Engineer: The target is an ASCH domain-containing protein from Thermoproteus: MREEMGPILSFKEKYLERVLSGEKRVTIRLGALRPRFQLVYIACCGMLYGEAVITKVEYLRLRDIGEDVLREEGFGSLEEALSELRGLYPRIDLDDVVSVIRFSLIRRYEKPISINAIKRT

The starting minibinder is: SPHEKLASLLFKAARALAKDDAKAARKWQDKLIKFLRRVKGFSSDQLEVAVKILKAQTREQKRKALEAFGKDYKDTPEGKEAAELIKGLQ

Here is the predicted structure of the unmutated complex.
């Protein structure tokens, strides 16, 4: 039932600055994801921009997302959240289980580094 | 035990911060980060203490990080030692 997620937490470019400024501290992902690691790299566009600690993961139906989570994500309504998520998950609906992942940025890199920097070579 | 290792790392980093020992704080913060890269399964409360320790910069934030550790770990040797250190930070 739970799917694993790796050490990389990726964001669309439009959210990146809010993540790196610490304003965005929550993300909604389709499915019941289990982080393999407590510390994750913040990624966008093939690059790593910093590191965050995953502080909490909740599993619930999308319809049950609280107003506080919606506001933290920058959505004015559940309908807006559904519309945004359908860009990534075309068949997502309100009955799907999602992961509400809370995280706190602990390091912001002065220069982004290649995602390959964390691979073994 | 991973929980005991976490408690030790949190305490050592928080103690160094509270004593304003920048070199020791960086050492223990780096060790805490390395540990969290490879170990998981900790509670939200434990992880929020870790974040406070890793982000503390002002004297007030450093004091609050030690206080948060002492609260969450009150029944441990490290937590009891933290409580004594807090008394000395008047």
């Amino acid at each position: 039932m739970r799917e694993e997620m790796g050490p990389i937490l990726s964001f669309k470019e439009k959210y990146l600055e809010r993540v790196l400024s610490g304003e965005k501290r929550v993300t909604i992902r389709l499915g019941a994801l289990r982080p393999r690691f407590q510390l994750v790299y913040i990624a966008c566009c093939g690059m790593l921009y910093g590191e965050a600690v995953i502080t909490k993961v909740e599993y619930l139906r999308l319809r049950d997302i609280g107003e506080d989570v919606l506001r933290e994500e920058g959505f004015g309504s559940l309908e807006e959240a559904l519309s945004e998520l359908r860009g990534l998950y075309p068949r997502i609906d309100l009955d799907d289980v999602v992961s509400v992942i809370r995280f706190s940025l602990i390091r912001r890199y002065e220069k982004p580094i290649s995602i390959n920097a964390i691979k073994r070579t | 035990s991973p929980h005991e290792k976490l408690a030790s790392l949190l305490f050592k980093a928080a103690r160094a911060l509270a004593k304003d020992d920048a070199k020791a704080a960086r050492k223990w913060q780096d060790k805490l980060i390395k540990f969290l890269r490879r170990v998981k399964g900790f509670s939200s409360d434990q992880l929020e203490v870790a974040v406070k320790i890793l982000k503390a910069q002002t004297r007030e934030q450093k004091r609050k990080a030690l206080e948060a550790f002492g609260k969450d770990y009150k029944d441990t040797p490290e937590g009891k030692e933290a409580a004594e250190l807090i008394k000395g930070l008047q």

Analyst: All structures here are computed models of binder and target together, and all binding outcomes are predictions rather than measurements.

Engineer: The first design changes binder Lys40 to Gly and Lys64 to Glu. Lys40, in a loop, rests against target Arg36 and Gln38, near the like charge of target Arg34. Lys64, in helix 4, has no steady contact. Is binding increased, decreased or unchanged?

Analyst: Greatly increased, in the prediction, so this becomes the reference. Gly40 only grazes target Arg36, Phe37 and Gln38, but binder Leu36, Val39 and Phe42 gain backbone hydrogen bonds to target Gln38. Glu64 stays off the interface. Glycine may relieve repulsion and let the loop settle, though the two substitutions are not separated.

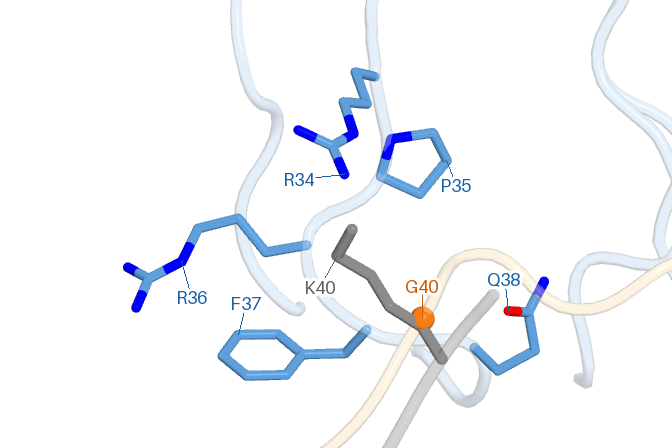
Binder Lys40 to Gly, with the old side chain gray, the new residue orange and target Arg34 through Gln38 blue. Throughout, dashed lines are the polar contacts of just the one model drawn; the text follows the consensus of the predictions, so the two can differ.

Engineer: Binder Gly41, next in the loop, hydrogen-bonds to target Gln38 through its backbone. If we swap in Gly41 to His, does the binder hold on any differently?

Analyst: Yes, it is predicted to lose some hold. His41 only brushes target Gln38, and binder Val39 and Phe42 lose their bonds to that residue, although binder Arg37 gains packing on target Tyr41. The loop probably needs a shape that glycine adopts more easily.

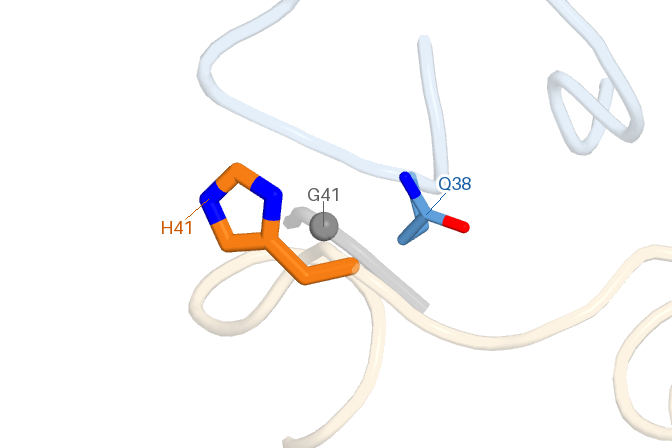
Binder Gly41 to His, beside target Gln38.

Engineer: Binder Glu48, in helix 3, lies against target Thr55. How would binding shift with Glu48 to Ala?

Analyst: It is expected to weaken sharply. Ala48 makes no lasting contact, presumably because a methyl group is too short to reach the threonine.

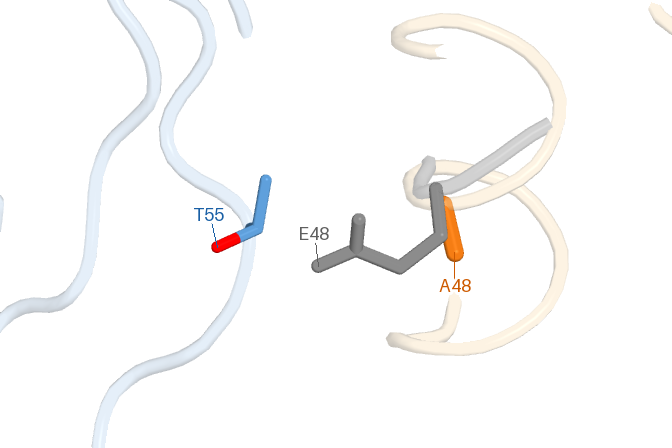
Binder Glu48 to Ala, beside target Thr55.

Engineer: Binder Lys55, in helix 3, lightly touches target Ser104, Leu105 and Ile106. How would you classify the effect of Lys55 to Glu?

Analyst: Predicted binding is greatly decreased. Glu55 still grazes target Ser104 and Leu105, while binder Glu48 comes off target Thr55. A shorter, oppositely charged side chain may shift how the helix sits, though such light contacts hardly explain the size of the drop.

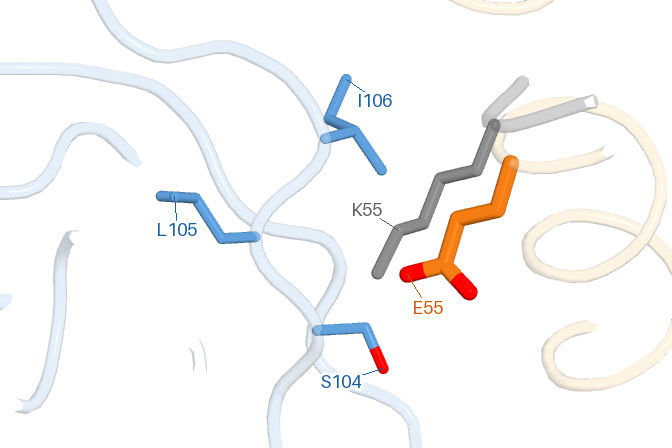
Binder Lys55 to Glu, with target Ser104, Leu105 and Ile106.

Engineer: Binder Val51, also in helix 3, sits against target Val53 and Ser104. Does Val51 to Phe change the hold?

Analyst: Yes, the computed hold is far weaker. The binder has no reliable placement, so its contacts cannot be read. The ring is probably too large for the space between the helix and the target's strands.

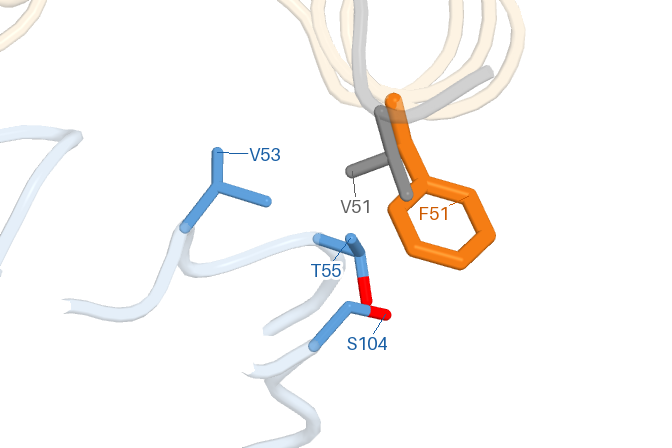
Binder Val51 to Phe, with target Val53, Thr55 and Ser104.

Engineer: Binder Leu54, a turn further along, leans on target Ile106. How would binding shift if the binder took on Leu54 to Tyr?

Analyst: It would weaken greatly, according to the model. Tyr54 still meets target Ile106, as binder Val51 now does, and binder Lys55 bonds to the backbone of target Leu105. But binder Leu36 loses its backbone bonds with target Gln38 and Leu39, and its packing on that glutamine. The larger ring may tilt the binder away from them.

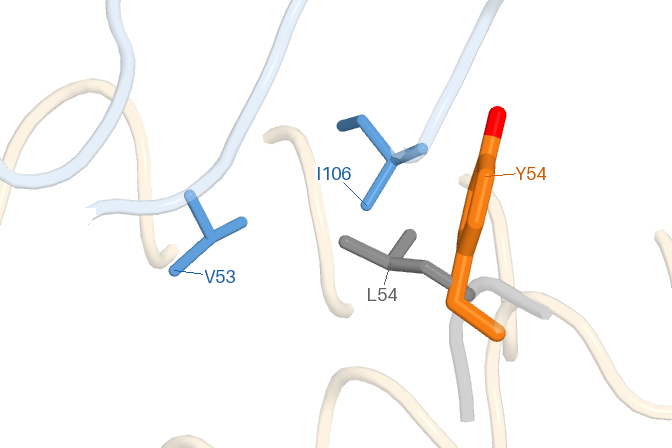
Binder Leu54 to Tyr, with target Val53 and Ile106.

Engineer: Binder Arg37, in helix 2, touches target Leu39, hydrogen-bonds to target Tyr41 and forms a salt bridge with target Glu51, near the target's like-charged Arg107. Binder Gly40 skims target Arg36 through Gln38. Classify the effect of Arg37 to Ile with Gly40 to Trp.

Analyst: A large predicted decrease in binding. Ile37 keeps only target Leu39. Trp40 spreads over target Pro35 through Gln38, Ile54 and Val57, and binder Glu48 leaves target Thr55. Lost polar pairing, a crowded loop or both could be responsible.

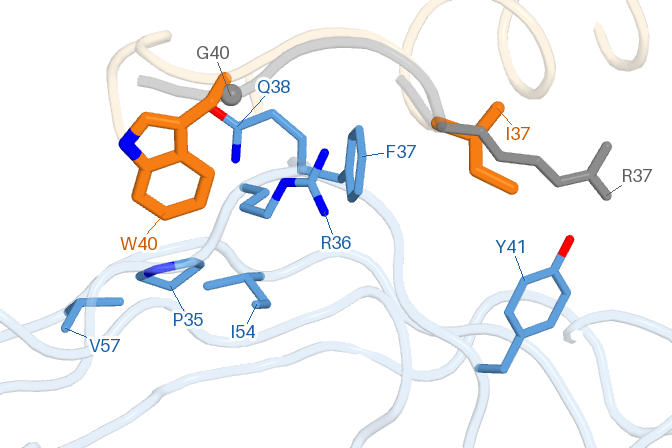
Binder Gly40 to Trp and Arg37 to Ile, with target Pro35 through Gln38, Tyr41, Ile54 and Val57.

Engineer: Binder Leu36, in helix 2, nestles against target Gln38 and Leu39 and bonds backbone to backbone with both. With Leu36 to Tyr, does the binder hold on differently?

Analyst: Yes, it is predicted to hold far less well, and no dependable bound arrangement emerges. Backbone pairing requires a close approach, which tyrosine may obstruct.

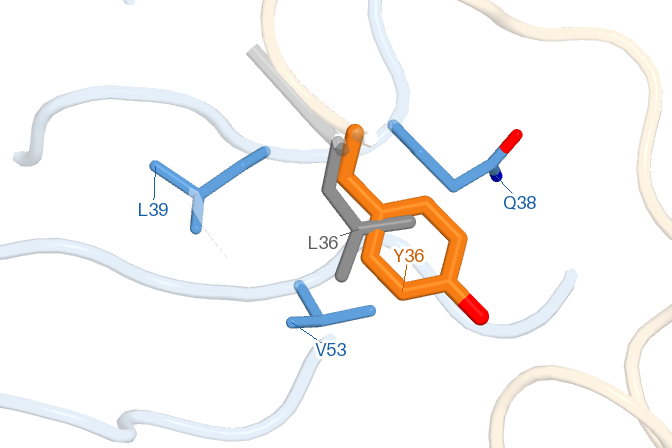
Binder Leu36 to Tyr, laid onto the earlier design's pose, with target Gln38, Leu39 and Val53.

Engineer: Take that same binder Leu36 to Lys, together with Ser44 to Gln. Ser44, in helix 3, hydrogen-bonds to the backbone of target Thr55. How would binding shift?

Analyst: Modelled binding falls steeply, and the binder's position is again uncertain. Lysine may put charge where leucine's nonpolar packing is needed, and glutamine may be too long for serine's bond. Neither can be blamed alone.

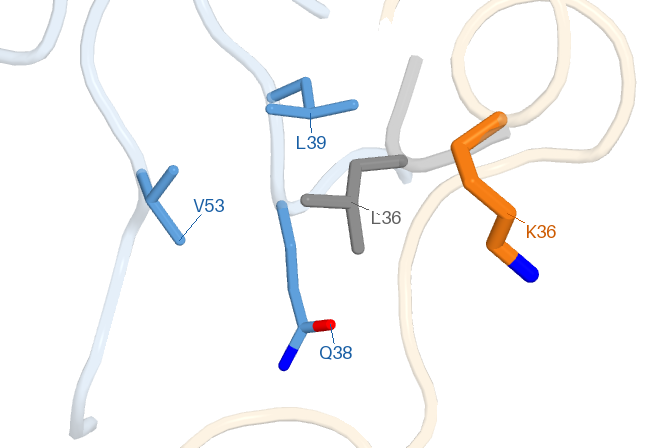
Binder Leu36 to Lys, with target Gln38, Leu39 and Val53.

Engineer: Binder Ile86, in helix 5, has no steady target contact. Does Ile86 to Ala leave binding increased, decreased or unchanged?

Analyst: About unchanged in the prediction, so the reference stays. Ala86 is also off the interface, which probably explains it.

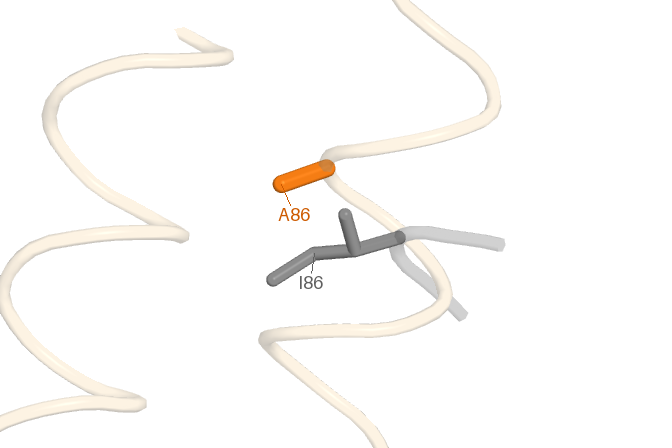
Binder Ile86 to Ala, with no target residue close enough to draw.

Engineer: Now pair Ile86 to Ala with Gln29 to Arg. Binder Gln29, in helix 2, also lacks a steady contact. Is the hold any different?

Analyst: Not really; it is computed to be much as before, and neither substitution is kept. Neither new residue engages the target, so the added charge apparently finds no partner there.

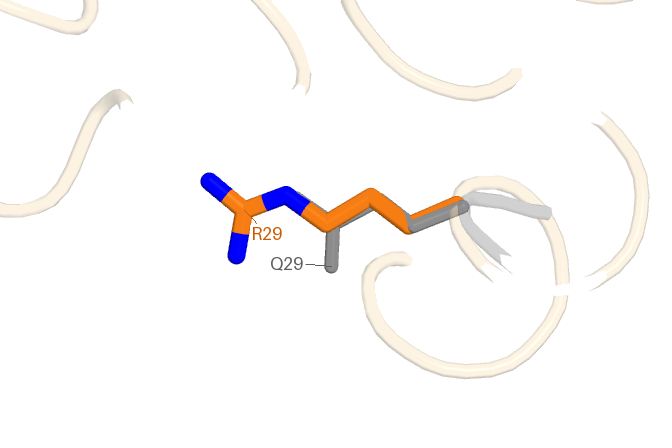
Binder Gln29 to Arg, with no target residue close enough to draw.

Engineer: Back to binder Lys55, which skims target Ser104 through Ile106. How would binding shift with Lys55 to Val?

Analyst: It is expected to weaken. Binder Val55 and Val51 both pack against target Ile106, and binder Arg37 against target Tyr41, but binder Val39 loses its backbone bond with target Gln38. Together with the glutamate result, this suggests that lysine's length or positive charge helps seat the binder.

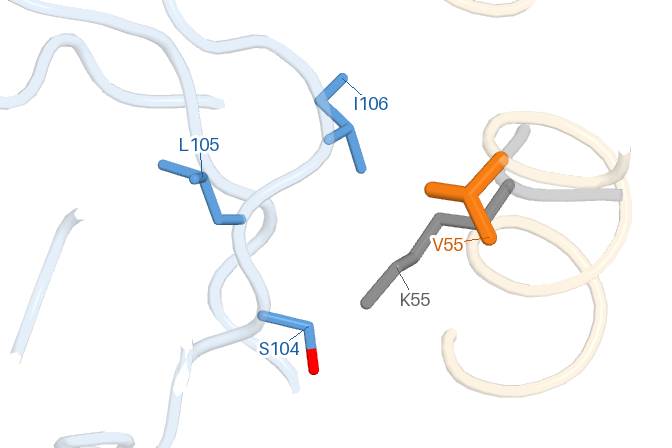
Binder Lys55 to Val, with target Ser104, Leu105 and Ile106.

Engineer: Binder Asp72, in helix 4, makes no lasting contact with the target. Classify the effect of Asp72 to Val.

Analyst: Predicted binding is increased, and this design becomes the reference. Val72 makes no lasting contact either, so the contacts do not explain the gain.

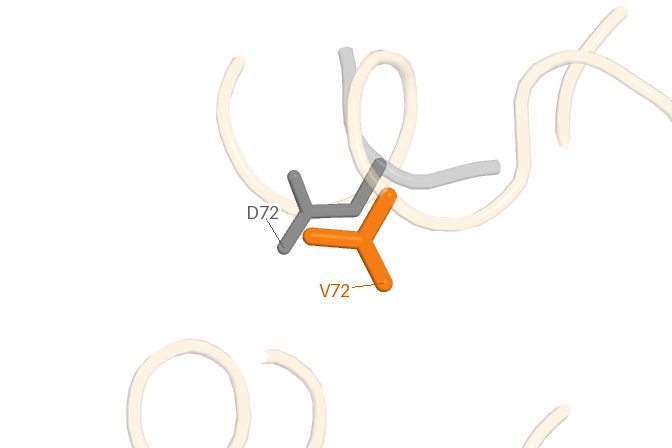
Binder Asp72 to Val, with no target residue close enough to draw.

Engineer: Binder Arg38, in helix 2, just brushes target Phe37. If we swap in Arg38 to Phe, does the hold change?

Analyst: Yes, the modelled hold is much weaker. Phe38 still only brushes the target's ring, while binder Gly40 and Gly41 lose the reference's backbone bonds to target Arg36 and Gln38, respectively. The substitution may disturb the neighbouring binder loop.

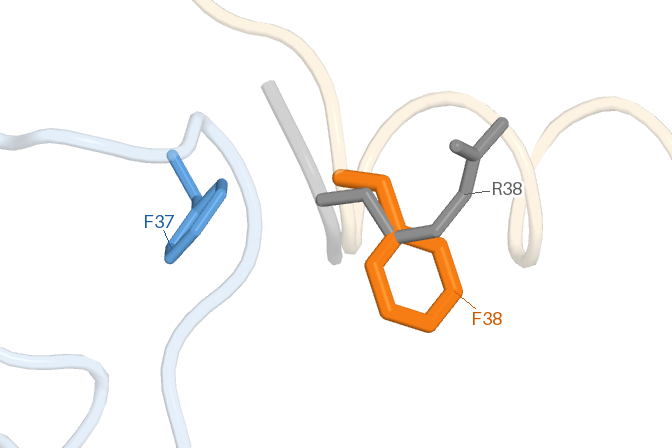
Binder Arg38 to Phe, beside target Phe37.

Engineer: Binder Leu36 pairs with target Gln38 and Leu39, and binder Val51 rests on target Val53 and Ser104. How would binding shift with Leu36 to Phe and Val51 to Lys?

Analyst: It is predicted to weaken greatly. Phe36 keeps the backbone bonds but packs on target Gln38 and Val53, and Lys51 retains only target Ser104. Binder Ile33 leaves target Leu39, and binder Gly40 and Ser44 lose their hydrogen bonds. Bulk, charge or both may spoil the fit around target Val53.

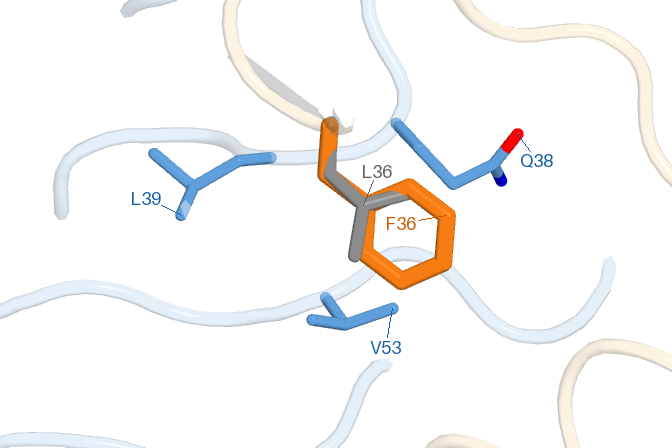
Binder Leu36 to Phe, with target Gln38, Leu39 and Val53.

Engineer: Binder Leu47, in helix 3, contacts target Gln38, Val53 and Thr55. With Leu47 to Ala, is binding increased, decreased or unchanged?

Analyst: Increased, by the prediction, making this the reference. Ala47 touches only target Thr55, and binder Ile33 comes off target Leu39. A smaller side chain might ease crowding, but the contacts alone do not account for the improvement.

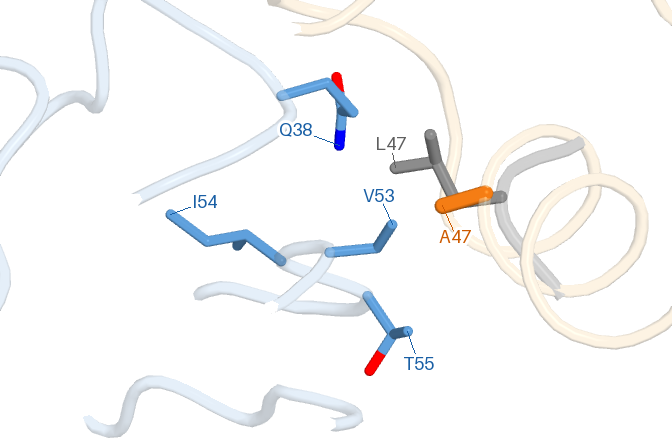
Binder Leu47 to Ala, with target Gln38, Val53, Ile54 and Thr55.

Engineer: Which design ranks highest overall?

Analyst: The one carrying Lys40 to Gly, Leu47 to Ala, Lys64 to Glu and Asp72 to Val. It is predicted to bind far better than the start, with a confidently modelled interface. Its sequence is: SPHEKLASLLFKAARALAKDDAKAARKWQDKLIKFLRRVGGFSSDQAEVAVKILKAQTREQKREALEAFGKVYKDTPEGKEAAELIKGLQ

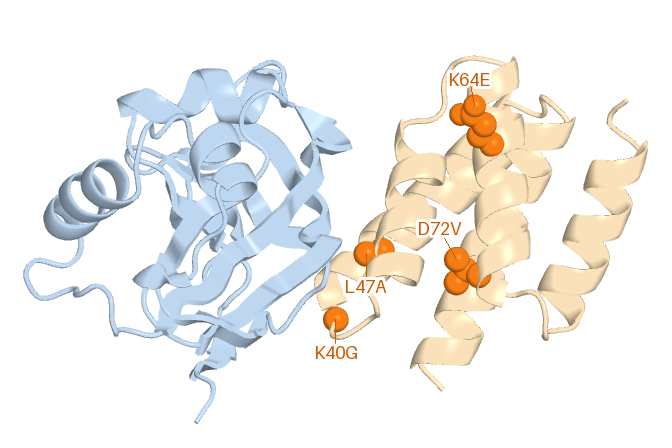
The whole final complex, with the target pale blue, the binder pale orange and side chains that differ from the start as orange spheres.

Engineer: What does this target want from a binder?

Analyst: The predictions favor close backbone hydrogen bonding to target Arg36, Gln38 and Leu39, supplied by binder Leu36 and the loop from Val39 to Phe42. That goes with leucine at binder position 36, arginine at 38 and glycine at 41, and probably at 40. Binder Arg37 adds a salt bridge to target Glu51, though its contribution is not isolated.

Against the target's strands, they favor modestly sized nonpolar side chains: binder Val51 on target Val53 and Ser104, and binder Ile33 and Leu54 on target Ile106, where the binder's long Lys55 also rests. Around target Thr55, the preferred binder has a hydrogen-bonding Ser44, a small Ala47 and a longer Glu48.

They argue against aromatic rings at binder positions 36, 38, 51 and 54, trimming Glu48 to alanine, and replacing Lys55 with glutamate or valine. Designs that gain side-chain packing while losing backbone bonds to target Gln38 are consistently predicted to bind less well.